A binder at this site on the DUF1876 domain-containing protein from Mycobacterium faces a mixed chemical problem. The surface, built from strands and adjoining loops, sets acidic side chains among valines and glycines. Covering the nonpolar parts risks burying a charge without a partner, while the glycines leave backbone exposed.

Target sequence: MTTIPDNIAPVHAPPDAIEVHDWVPRGEGLAVRVFDGTVREAAGFTIQVGGVQHENGTCRRWVGIEAAGRTVGATMEPESIRQLSAALSAAADEIEARR

The starting binder is an antibody Fv: VH: QVQLVESGGGVVQPGRSLRLSCAASGFISIFNDMHWVRQAPGKGLEWVAVIYLMHGLSYYADSVKGRFTISRDNSKNTLYLQMNSLRAEDTAVYYCAREGRTKTLRRLGLDIWGQGTMVTVSS VL: DIQMTQSPSTLSASVGDRVTITCRASQSVSSYLAWYQQKPGKAPKLLIYKASSLQSGVPLRFSGSGSGTEFTLTISSLQPDDFATYYCQQLYSGYTFGQGTKVEIK

Computed backbone of the complex, before any changes:
Amino acid sequence: MTTIPDNIAPVHAPPDAIEVHDWVPRGEGLAVRVFDGTVREAAGFTIQVGGVQHENGTCRRWVGIEAAGRTVGATMEPESIRQLSAALSAAADEIEARR
Amino acid sequence: QVQLVESGGGVVQPGRSLRLSCAASGFISIFNDMHWVRQAPGKGLEWVAVIYLMHGLSYYADSVKGRFTISRDNSKNTLYLQMNSLRAEDTAVYYCAREGRTKTLRRLGLDIWGQGTMVTVSS
Amino acid sequence: DIQMTQSPSTLSASVGDRVTITCRASQSVSSYLAWYQQKPGKAPKLLIYKASSLQSGVPLRFSGSGSGTEFTLTISSLQPDDFATYYCQQLYSGYTFGQGTKVEIK
Repeated sequence: MTTIPDNIAPVHAPPDAIEVHDWVPRGEGLAVRVFDGTVREAAGFTIQVGGVQHENGTCRRWVGIEAAGRTVGATMEPESIRQLSAALSAAADEIEARR
Repeated sequence: QVQLVESGGGVVQPGRSLRLSCAASGFISIFNDMHWVRQAPGKGLEWVAVIYLMHGLSYYADSVKGRFTISRDNSKNTLYLQMNSLRAEDTAVYYCAREGRTKTLRRLGLDIWGQGTMVTVSS
Repeated sequence: DIQMTQSPSTLSASVGDRVTITCRASQSVSSYLAWYQQKPGKAPKLLIYKASSLQSGVPLRFSGSGSGTEFTLTISSLQPDDFATYYCQQLYSGYTFGQGTKVEIK
């Protein structure tokens, strides 16, 4: 019986994680685990937070977005997400200004 | 209805490379992890690799680490398995498979499989 | 690696019999256990997920139970269509399959 070595010091799951996989090795014995955060649905889009947690407890997070059976974005960082949001808001304002 | 179709199998000499493709007839969500599983003639199932599409990470069986690479083309509905430094023991039917999930639950088994593609590694 | 051991390796039974296949994990896999049926020349088919949940389209005579390290697939009344090899797979860590159980009708 052998999995990833279990002598890694306990690392608490990310506080925002809904589900966490077990640790998996990355080459030279280092390990990471994937986790899923919240899912949001709006206007036919599905938006899911997800990330990875490293052995030292640090995390990286991003967003995946799907709509109408197509991937809109995978591994979107917060800056890219905010740029998209601002562009969508501006477009909506433009339309409303002509009413 | 998603259907998966593998291709790219064939007969190759040891030490050579081969790339397998897995084409989907429908949409493969980035929220569904994708796998390769193989079966040597007359033998059981052996898990080979997974790609966590949304997370951009991959994980491999020890028997193939460093030799095989699972990937997806974001512009295509296609999964790949690049197989380098092939050995006789890599001879198998190779299946691609989708891991089932719900909105909140994952790891619900491999709910969609392709028909498989045969790889034979011999001198 | 978590090792998955199935028993028996081969089993013969008559139509109508209750058939039980067991799968044992070398360490706990919680409920992250799936069962598959495979017929010769075909891809495997998912029967049971999360140890005990029946996949859509699978006959009600199939059931799964267990958690942790011990799991059971039961066919309550064996039918001619159930000739196949059955595999368990853990999805807790490393996605390991059991070696398979071949079910033969006597």

All structures and outcomes here are computed predictions, and none is a laboratory measurement. Numbering runs sequentially along each chain rather than following an antibody scheme. Binder residues are marked heavy or light, and all others belong to the target. Each variant is built on and compared with the baseline, the best design so far.

Problem 1. Is complex formation predicted to be favoured or disfavoured by heavy p.Ile30Asp?

Solution. Strongly disfavoured, and the baseline stays. Heavy Ile30, in CDR-H1, lies against target Gly64, Glu66, Thr71 and Ala74, and its backbone hydrogen-bonds to Glu66. The variant has no reliable pose, but aspartate plausibly gives up nonpolar contact while placing one negative charge beside another.

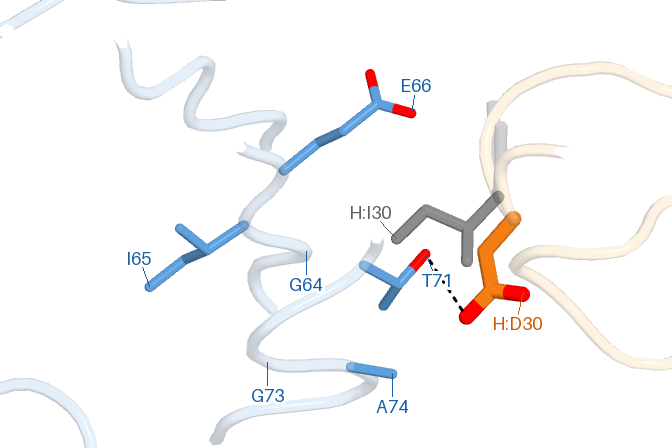
Heavy p.Ile30Asp near target Gly64, Glu66, Thr71 and Ala74, with the old side chain gray, the new one orange and target residues blue. Dashes in these pictures mark polar contacts in a single prediction; the text counts only contacts that most of the models share.

Problem 2. Does heavy p.Ser29Asp make the antibody a weaker binder in the prediction?

Solution. Yes, much weaker, so it is dropped. Heavy Ser29, also in CDR-H1, hydrogen-bonds to target Glu66. The model cannot place the variant with confidence. A small hydroxyl can donate a hydrogen bond to glutamate, whereas aspartate would be expected to repel it.

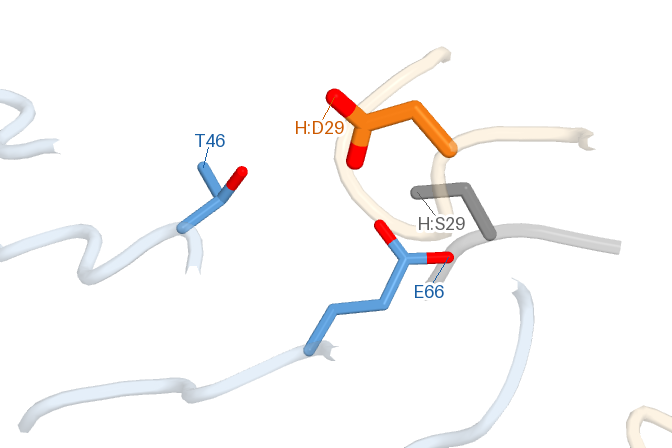
Heavy p.Ser29Asp with target Thr46 and Glu66.

Problem 3. In what direction, if any, would heavy p.His55Ser + light p.Ser93Thr move predicted binding?

Solution. Far downward, and neither is kept. Heavy His55, in CDR-H2, rests on target Val34, Gly51 and Trp62 and hydrogen-bonds to Asp36 and the Phe35 backbone. Light Ser93, in CDR-L3, touches Asp22. No dependable pose emerges. Serine is probably too short to replace the ring, though the added methyl on the light chain may also contribute.

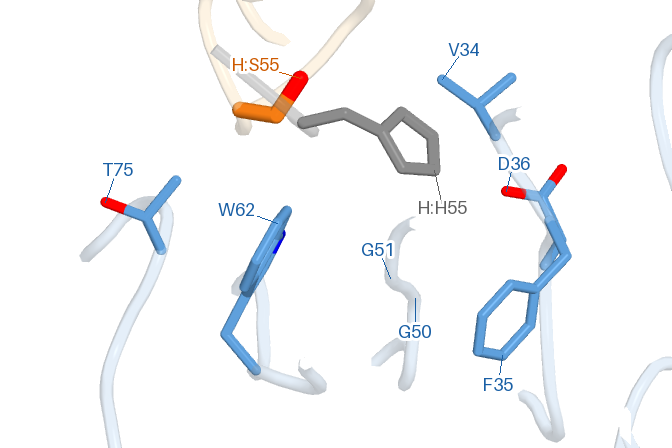
Heavy p.His55Ser laid onto the earlier design's pose, with target Val34, Phe35, Asp36, Gly51 and Trp62.

Problem 4. Does the model favour or disfavour complex formation with heavy p.Ser29His + light p.Ser93Met?

Solution. It strongly disfavours it, and the baseline holds. The two serines contact target Glu66 and Asp22 respectively, and where their replacements sit is uncertain. Larger side chains may fit poorly against these acids, but the two effects cannot be separated.

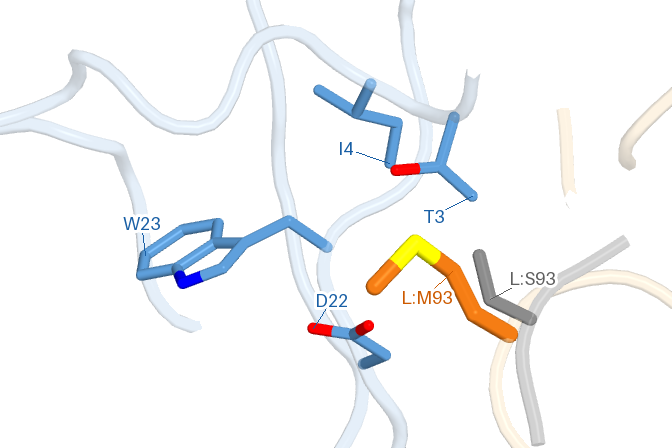
Light p.Ser93Met laid onto the earlier design's pose, with target Thr3, Ile4, Asp22 and Trp23.

Problem 5. Is heavy p.Met54Gln + heavy p.His55Tyr expected to make a weaker binder?

Solution. No, a stronger one, and it becomes the baseline. In CDR-H2, heavy Met54 lies across target Gln48, Val49, Gly50, Val63 and Gly64, whereas heavy Gln54 touches Ala74 and hydrogen-bonds to its backbone. Heavy Tyr55 retains the histidine's contacts with Val34, Gly51 and Trp62, adds Thr75, and hydrogen-bonds to the Gly51 backbone in place of Phe35 and Asp36. Heavy Arg101 loses its salt bridge to Asp36. The new backbone bonds and broader ring seem to outweigh the losses, although neither substitution can be credited alone.

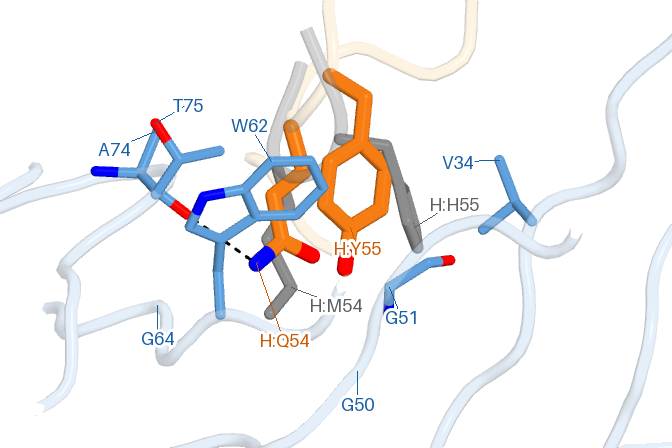
Heavy p.Met54Gln + heavy p.His55Tyr with target Val34, Gly51, Trp62, Ala74 and Thr75.

Problem 6. Which way, if at all, does heavy p.Ser58Leu + light p.Tyr32Ile move computed binding?

Solution. Steeply downward, so both are discarded. Heavy Ser58, in CDR-H2, only grazes target Val24, while light Tyr32, in CDR-L1, lies against Glu19 and hydrogen-bonds to it. The variant's pose is unresolved. Isoleucine cannot make that side-chain bond, which is one possible cause, but the leucine may be costly too.

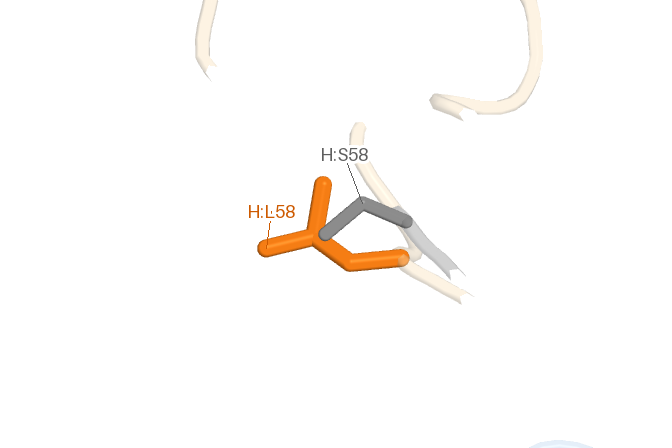
Heavy p.Ser58Leu, with no target residue close enough to be drawn.

Problem 7. Is predicted complex formation favoured or disfavoured by heavy p.Phe31Tyr + heavy p.Tyr55Trp?

Solution. Heavily disfavoured, and the baseline is unchanged. Heavy Phe31, in CDR-H1, covers target Thr46, Gln48, Gly64 and Glu66, and heavy Tyr55 bonds to the Gly51 backbone. No trustworthy pose results. Both residues stay aromatic but grow, suggesting that at least one site has little room for an extra hydroxyl or a second ring.

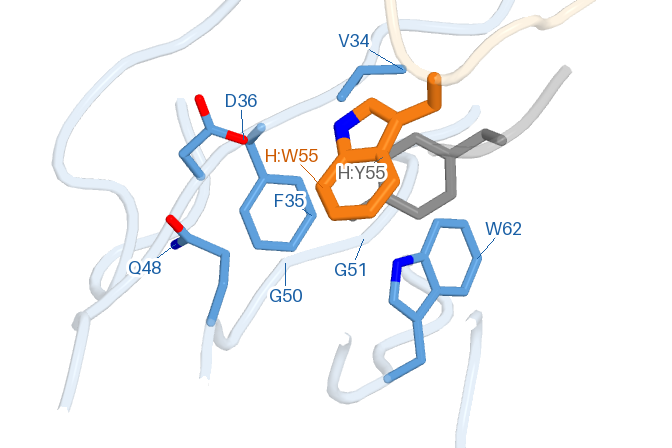
Heavy p.Tyr55Trp with target Val34, Gly50, Gly51 and Trp62.

Problem 8. Does heavy p.Ser58Tyr weaken modelled binding?

Solution. Yes, greatly, and it is set aside. Heavy Ser58 hardly meets target Val24, and the variant cannot be placed reliably, so contacts do not explain the loss. Bulk here may disturb CDR-H2 itself, which would also fit the leucine variant in Problem 6.

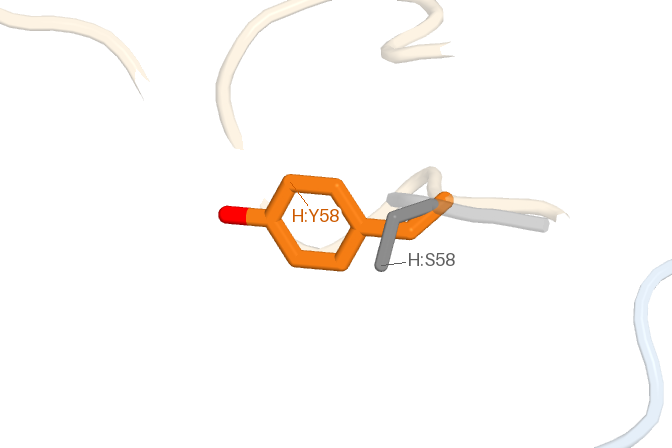
Heavy p.Ser58Tyr laid onto the earlier design's pose, with no target residue near enough to be drawn.

Problem 9. In what direction, if any, would heavy p.Gln54Tyr move predicted binding?

Solution. Sharply downward, so glutamine stays. Heavy Gln54 touches target Ala74 and hydrogen-bonds to its backbone, while the tyrosine variant finds no convincing pose. Methionine and glutamine are both accommodated, so this position probably needs a slender, flexible side chain.

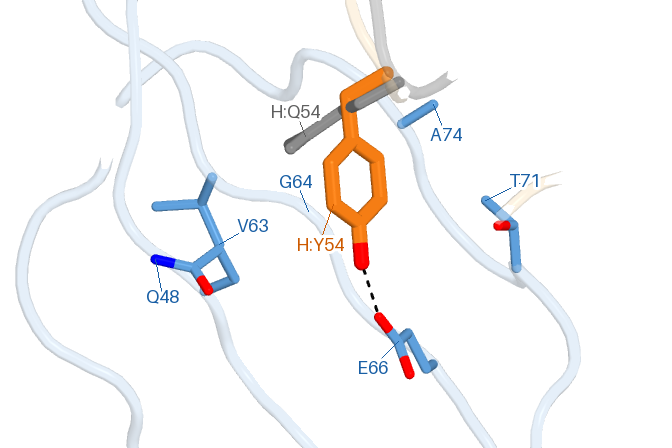
Heavy p.Gln54Tyr with target Gln48, Gly64, Glu66 and Ala74.

Problem 10. Does the prediction favour or disfavour complex formation with heavy p.Tyr55Gln + heavy p.Arg107Ile?

Solution. It disfavours it by a wide margin, and neither is kept. Heavy Tyr55 covers the patch around target Val34 and Trp62. Heavy Arg107, in CDR-H3, forms a salt bridge with Glu19 and a hydrogen bond to the Val20 backbone. The new contacts are uncertain, but the variant removes both a ring and a complementary charge, and either loss could account for the result.

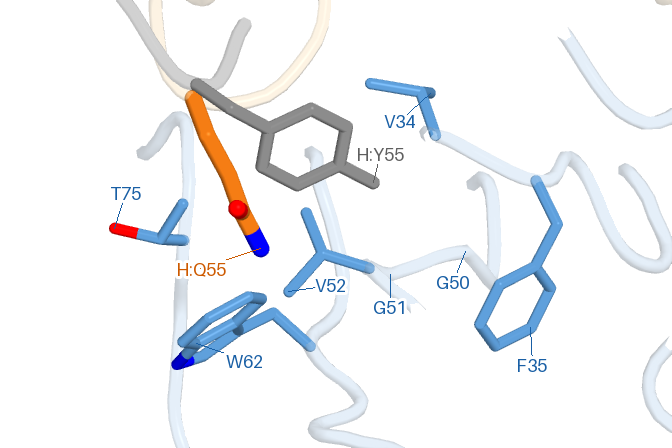
Heavy p.Tyr55Gln laid onto the earlier design's pose, with target Val34, Gly51, Trp62 and Thr75.

Problem 11. Is heavy p.Ile30Lys + heavy p.Leu57Thr predicted to give a weaker binder?

Solution. Yes, far weaker, and the baseline stands. Heavy Ile30 sits against target Glu66, Thr71 and Ala74, and heavy Leu57, in CDR-H2, against Val32. The variant lacks a settled pose. Lysine could in principle pair with Glu66, but the loss of compact nonpolar contact at either position may matter more.

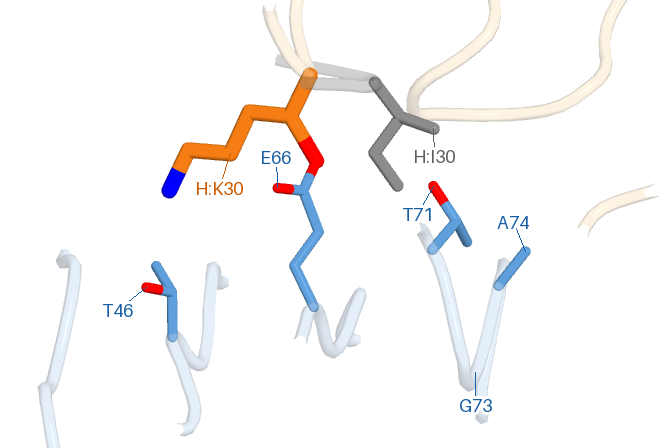
Heavy p.Ile30Lys with target Glu66, Thr71 and Ala74.

Problem 12. Which way, if at all, does heavy p.Asp33Asn move computed binding?

Solution. Upward, and it joins the baseline. This CDR-H1 residue only brushes target His21 before and after, so its own contacts do not explain the gain. Elsewhere, heavy Arg101 regains its salt bridge to Asp36, heavy Gln54 bonds to Gln48, and heavy Tyr59 reaches Asp22. Lost are the heavy Arg101 bond to Gln48 and the contacts of heavy Phe31 with Thr46 and heavy Lys103 with Val39. Removing a negative charge near an acidic surface is a plausible cause of the improvement.

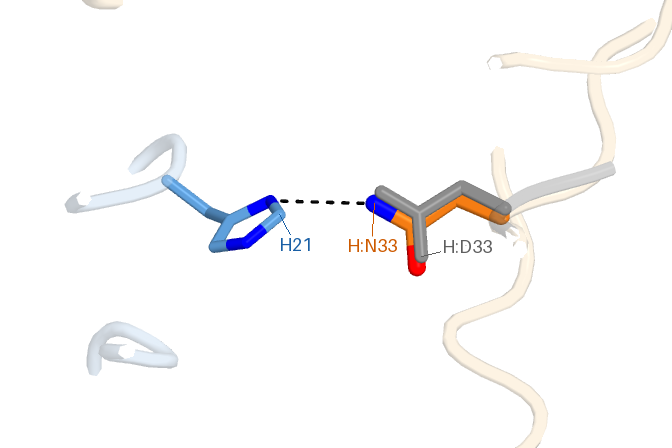
Heavy p.Asp33Asn with target His21.

Problem 13. Is complex formation predicted to be favoured or disfavoured by heavy p.Tyr52Ala + heavy p.Tyr59Phe?

Solution. Strongly disfavoured, so both CDR-H2 tyrosines remain. Heavy Tyr52 lies on target His21 and Val34, and heavy Tyr59 on Asp22, Val24 and Pro25. The model offers no firm pose. Alanine probably leaves a gap, although the hydroxyl removed from heavy Tyr59 could matter as well.

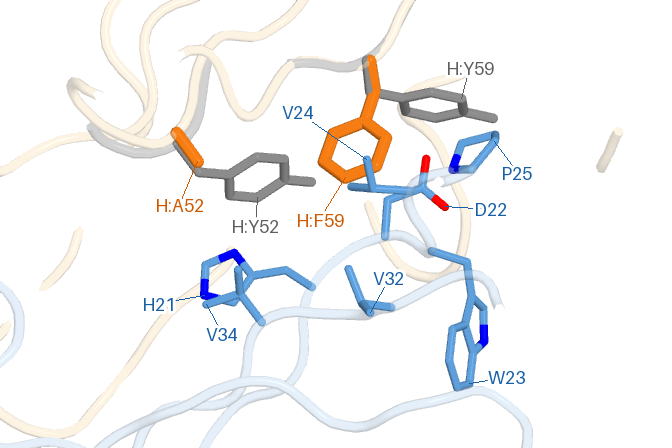
Heavy p.Tyr52Ala + heavy p.Tyr59Phe laid onto the earlier design's pose, with target His21, Asp22, Val24, Pro25 and Val34.

Problem 14. Does heavy p.Ile30Leu + light p.Ser93Gly make a weaker binder in the model?

Solution. Yes, weaker, and it is not adopted. Heavy Leu30 keeps the backbone bond to target Glu66 and the contacts with Glu66 and Thr71, but misses Ala74. Light Gly93 bonds to Asp22 through its backbone, replacing the serine's bond, and heavy Gln54 loses its bond to Gln48. Together with the aspartate and lysine variants, this hints that isoleucine's shape matters, though the glycine may share the cost.

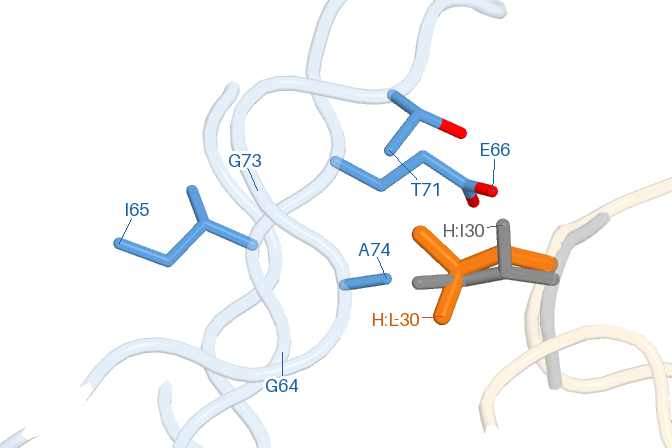
Heavy p.Ile30Leu with target Glu66, Thr71 and Ala74.

Problem 15. In what direction, if any, would heavy p.Leu105Gly + light p.Tyr95Asn move predicted binding?

Solution. Upward, and both enter the baseline. In CDR-H3, heavy Leu105 rests on target Val39 and Gln48, whereas glycine only skims Glu19 and Val39. In CDR-L3, light Tyr95 scarcely reaches His21, whereas asparagine hydrogen-bonds to Asp22, and light Ser93 loses its own bond to that acid. Heavy Phe31 recovers Thr46, and heavy Arg106 trades contact with Glu19 for a bond to the Ile18 backbone. The amide may suit Asp22 and the glycine may let CDR-H3 settle, but their shares are unknown.

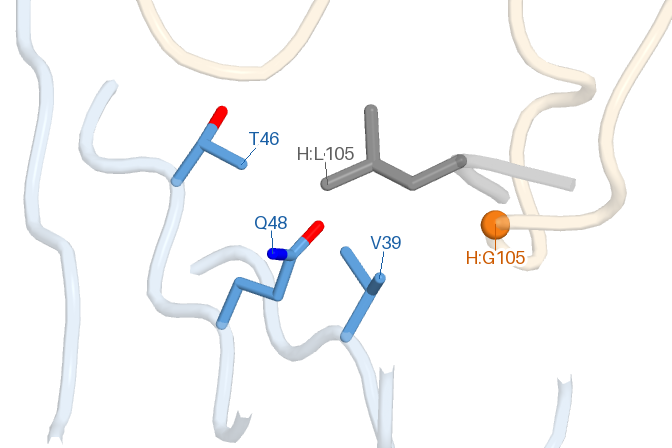
Heavy p.Leu105Gly with target Val39, Thr46 and Gln48.

Problem 16. Does the model favour or disfavour complex formation with heavy p.Phe31Thr + light p.Leu91Lys?

Solution. It strongly disfavours it, and both are dropped. Of the phenylalanine's partners, target Thr46, Gln48, Gly64 and Glu66, heavy Thr31 keeps only Gln48. Light residue 91, in CDR-L3, has only marginal contact with Asp22 either way, so lysine gains no salt bridge. The binder shifts: heavy Ile30 and heavy Gln54 leave Ala74, while heavy Tyr52 picks up Asp22 and Val24. The ring may anchor this side of the interface, though the lysine's effect is not isolated.

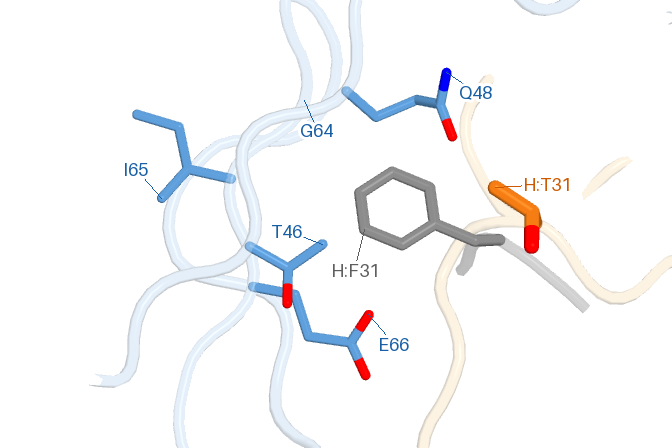
Heavy p.Phe31Thr with target Thr46, Gln48, Gly64 and Glu66.

Problem 17. Is heavy p.Tyr52Glu + heavy p.Glu99Gly expected to weaken binding?

Solution. Yes, and the baseline is retained. Heavy Glu52 still touches target Val34 but loses the tyrosine's contact with His21. In CDR-H3, heavy Glu99 just reaches His21, while glycine makes no lasting contact. Heavy Asn33 loses a bond it has by now formed with His21, and heavy Arg101 loses its salt bridge to Asp36. Heavy Arg106 moves from the Ile18 backbone to Glu19 and His21, and heavy Tyr55 gains Val52. As with alanine at heavy position 52, the missing ring is a likely cost, but a more flexible CDR-H3 could also contribute.

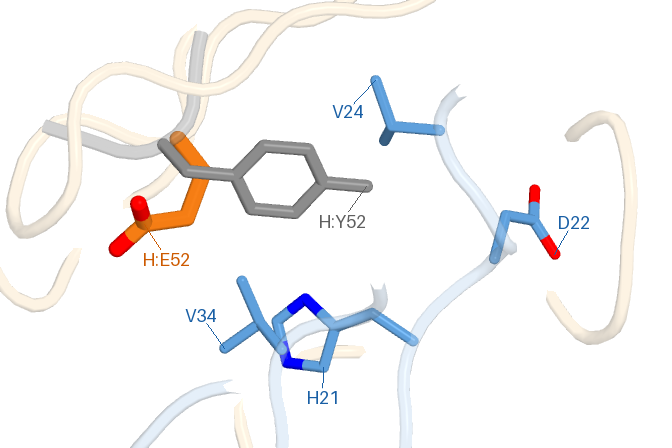
Heavy p.Tyr52Glu with target His21, Asp22, Val24 and Val34.

The best design overall carries heavy p.Asp33Asn + heavy p.Met54Gln + heavy p.His55Tyr + heavy p.Leu105Gly + light p.Tyr95Asn. It is predicted to bind far better than the starting antibody, with moderate confidence in the modelled interface.

Its sequence: VH: QVQLVESGGGVVQPGRSLRLSCAASGFISIFNNMHWVRQAPGKGLEWVAVIYLQYGLSYYADSVKGRFTISRDNSKNTLYLQMNSLRAEDTAVYYCAREGRTKTGRRLGLDIWGQGTMVTVSS VL: DIQMTQSPSTLSASVGDRVTITCRASQSVSSYLAWYQQKPGKAPKLLIYKASSLQSGVPLRFSGSGSGTEFTLTISSLQPDDFATYYCQQLYSGNTFGQGTKVEIK

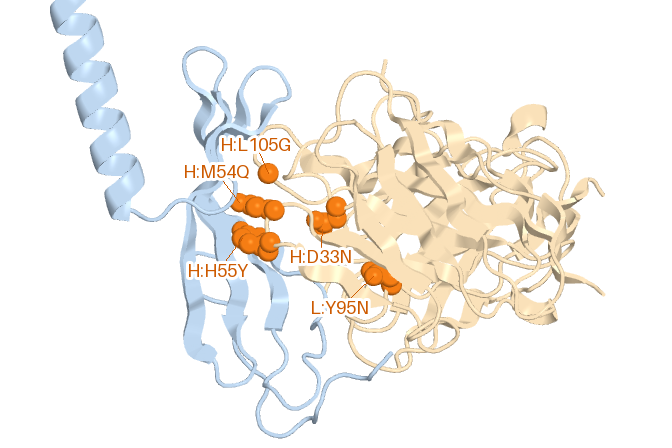
The whole final complex, with the target pale blue, the binder pale orange and side chains that differ from the start as orange spheres.

The predictions favour closely fitted side chains over the target's strands. Around target Glu66, that means a small hydroxyl at heavy 29, isoleucine at heavy 30 and phenylalanine at heavy 31. Tyrosines at heavy 52, 55 and 59 cover Val34, Trp62 and Pro25, while a flexible amide at heavy 54 reaches Gln48 and the Ala74 backbone.

For the target's acids and nearby backbone, the predictions favour hydrogen-bond donors and well-placed positive charges. Heavy Arg101 pairs with Asp36 and light Lys50 with Glu19. Heavy Arg106, heavy Arg107 and light Tyr32 engage the stretch from Ile18 to His21, neutral heavy Asn33 bonds to His21, and light Gly94 and light Asn95 bond to Asp22. Several of these preferences rest on paired substitutions or on modelled contacts alone.

The predictions argue against aspartate at heavy 29, 30 or 33 and against bulky rings at heavy 54 or 58. Less directly, they advise against shrinking or enlarging the fitted aromatic residues, and against adding lysine merely because an acid is nearby.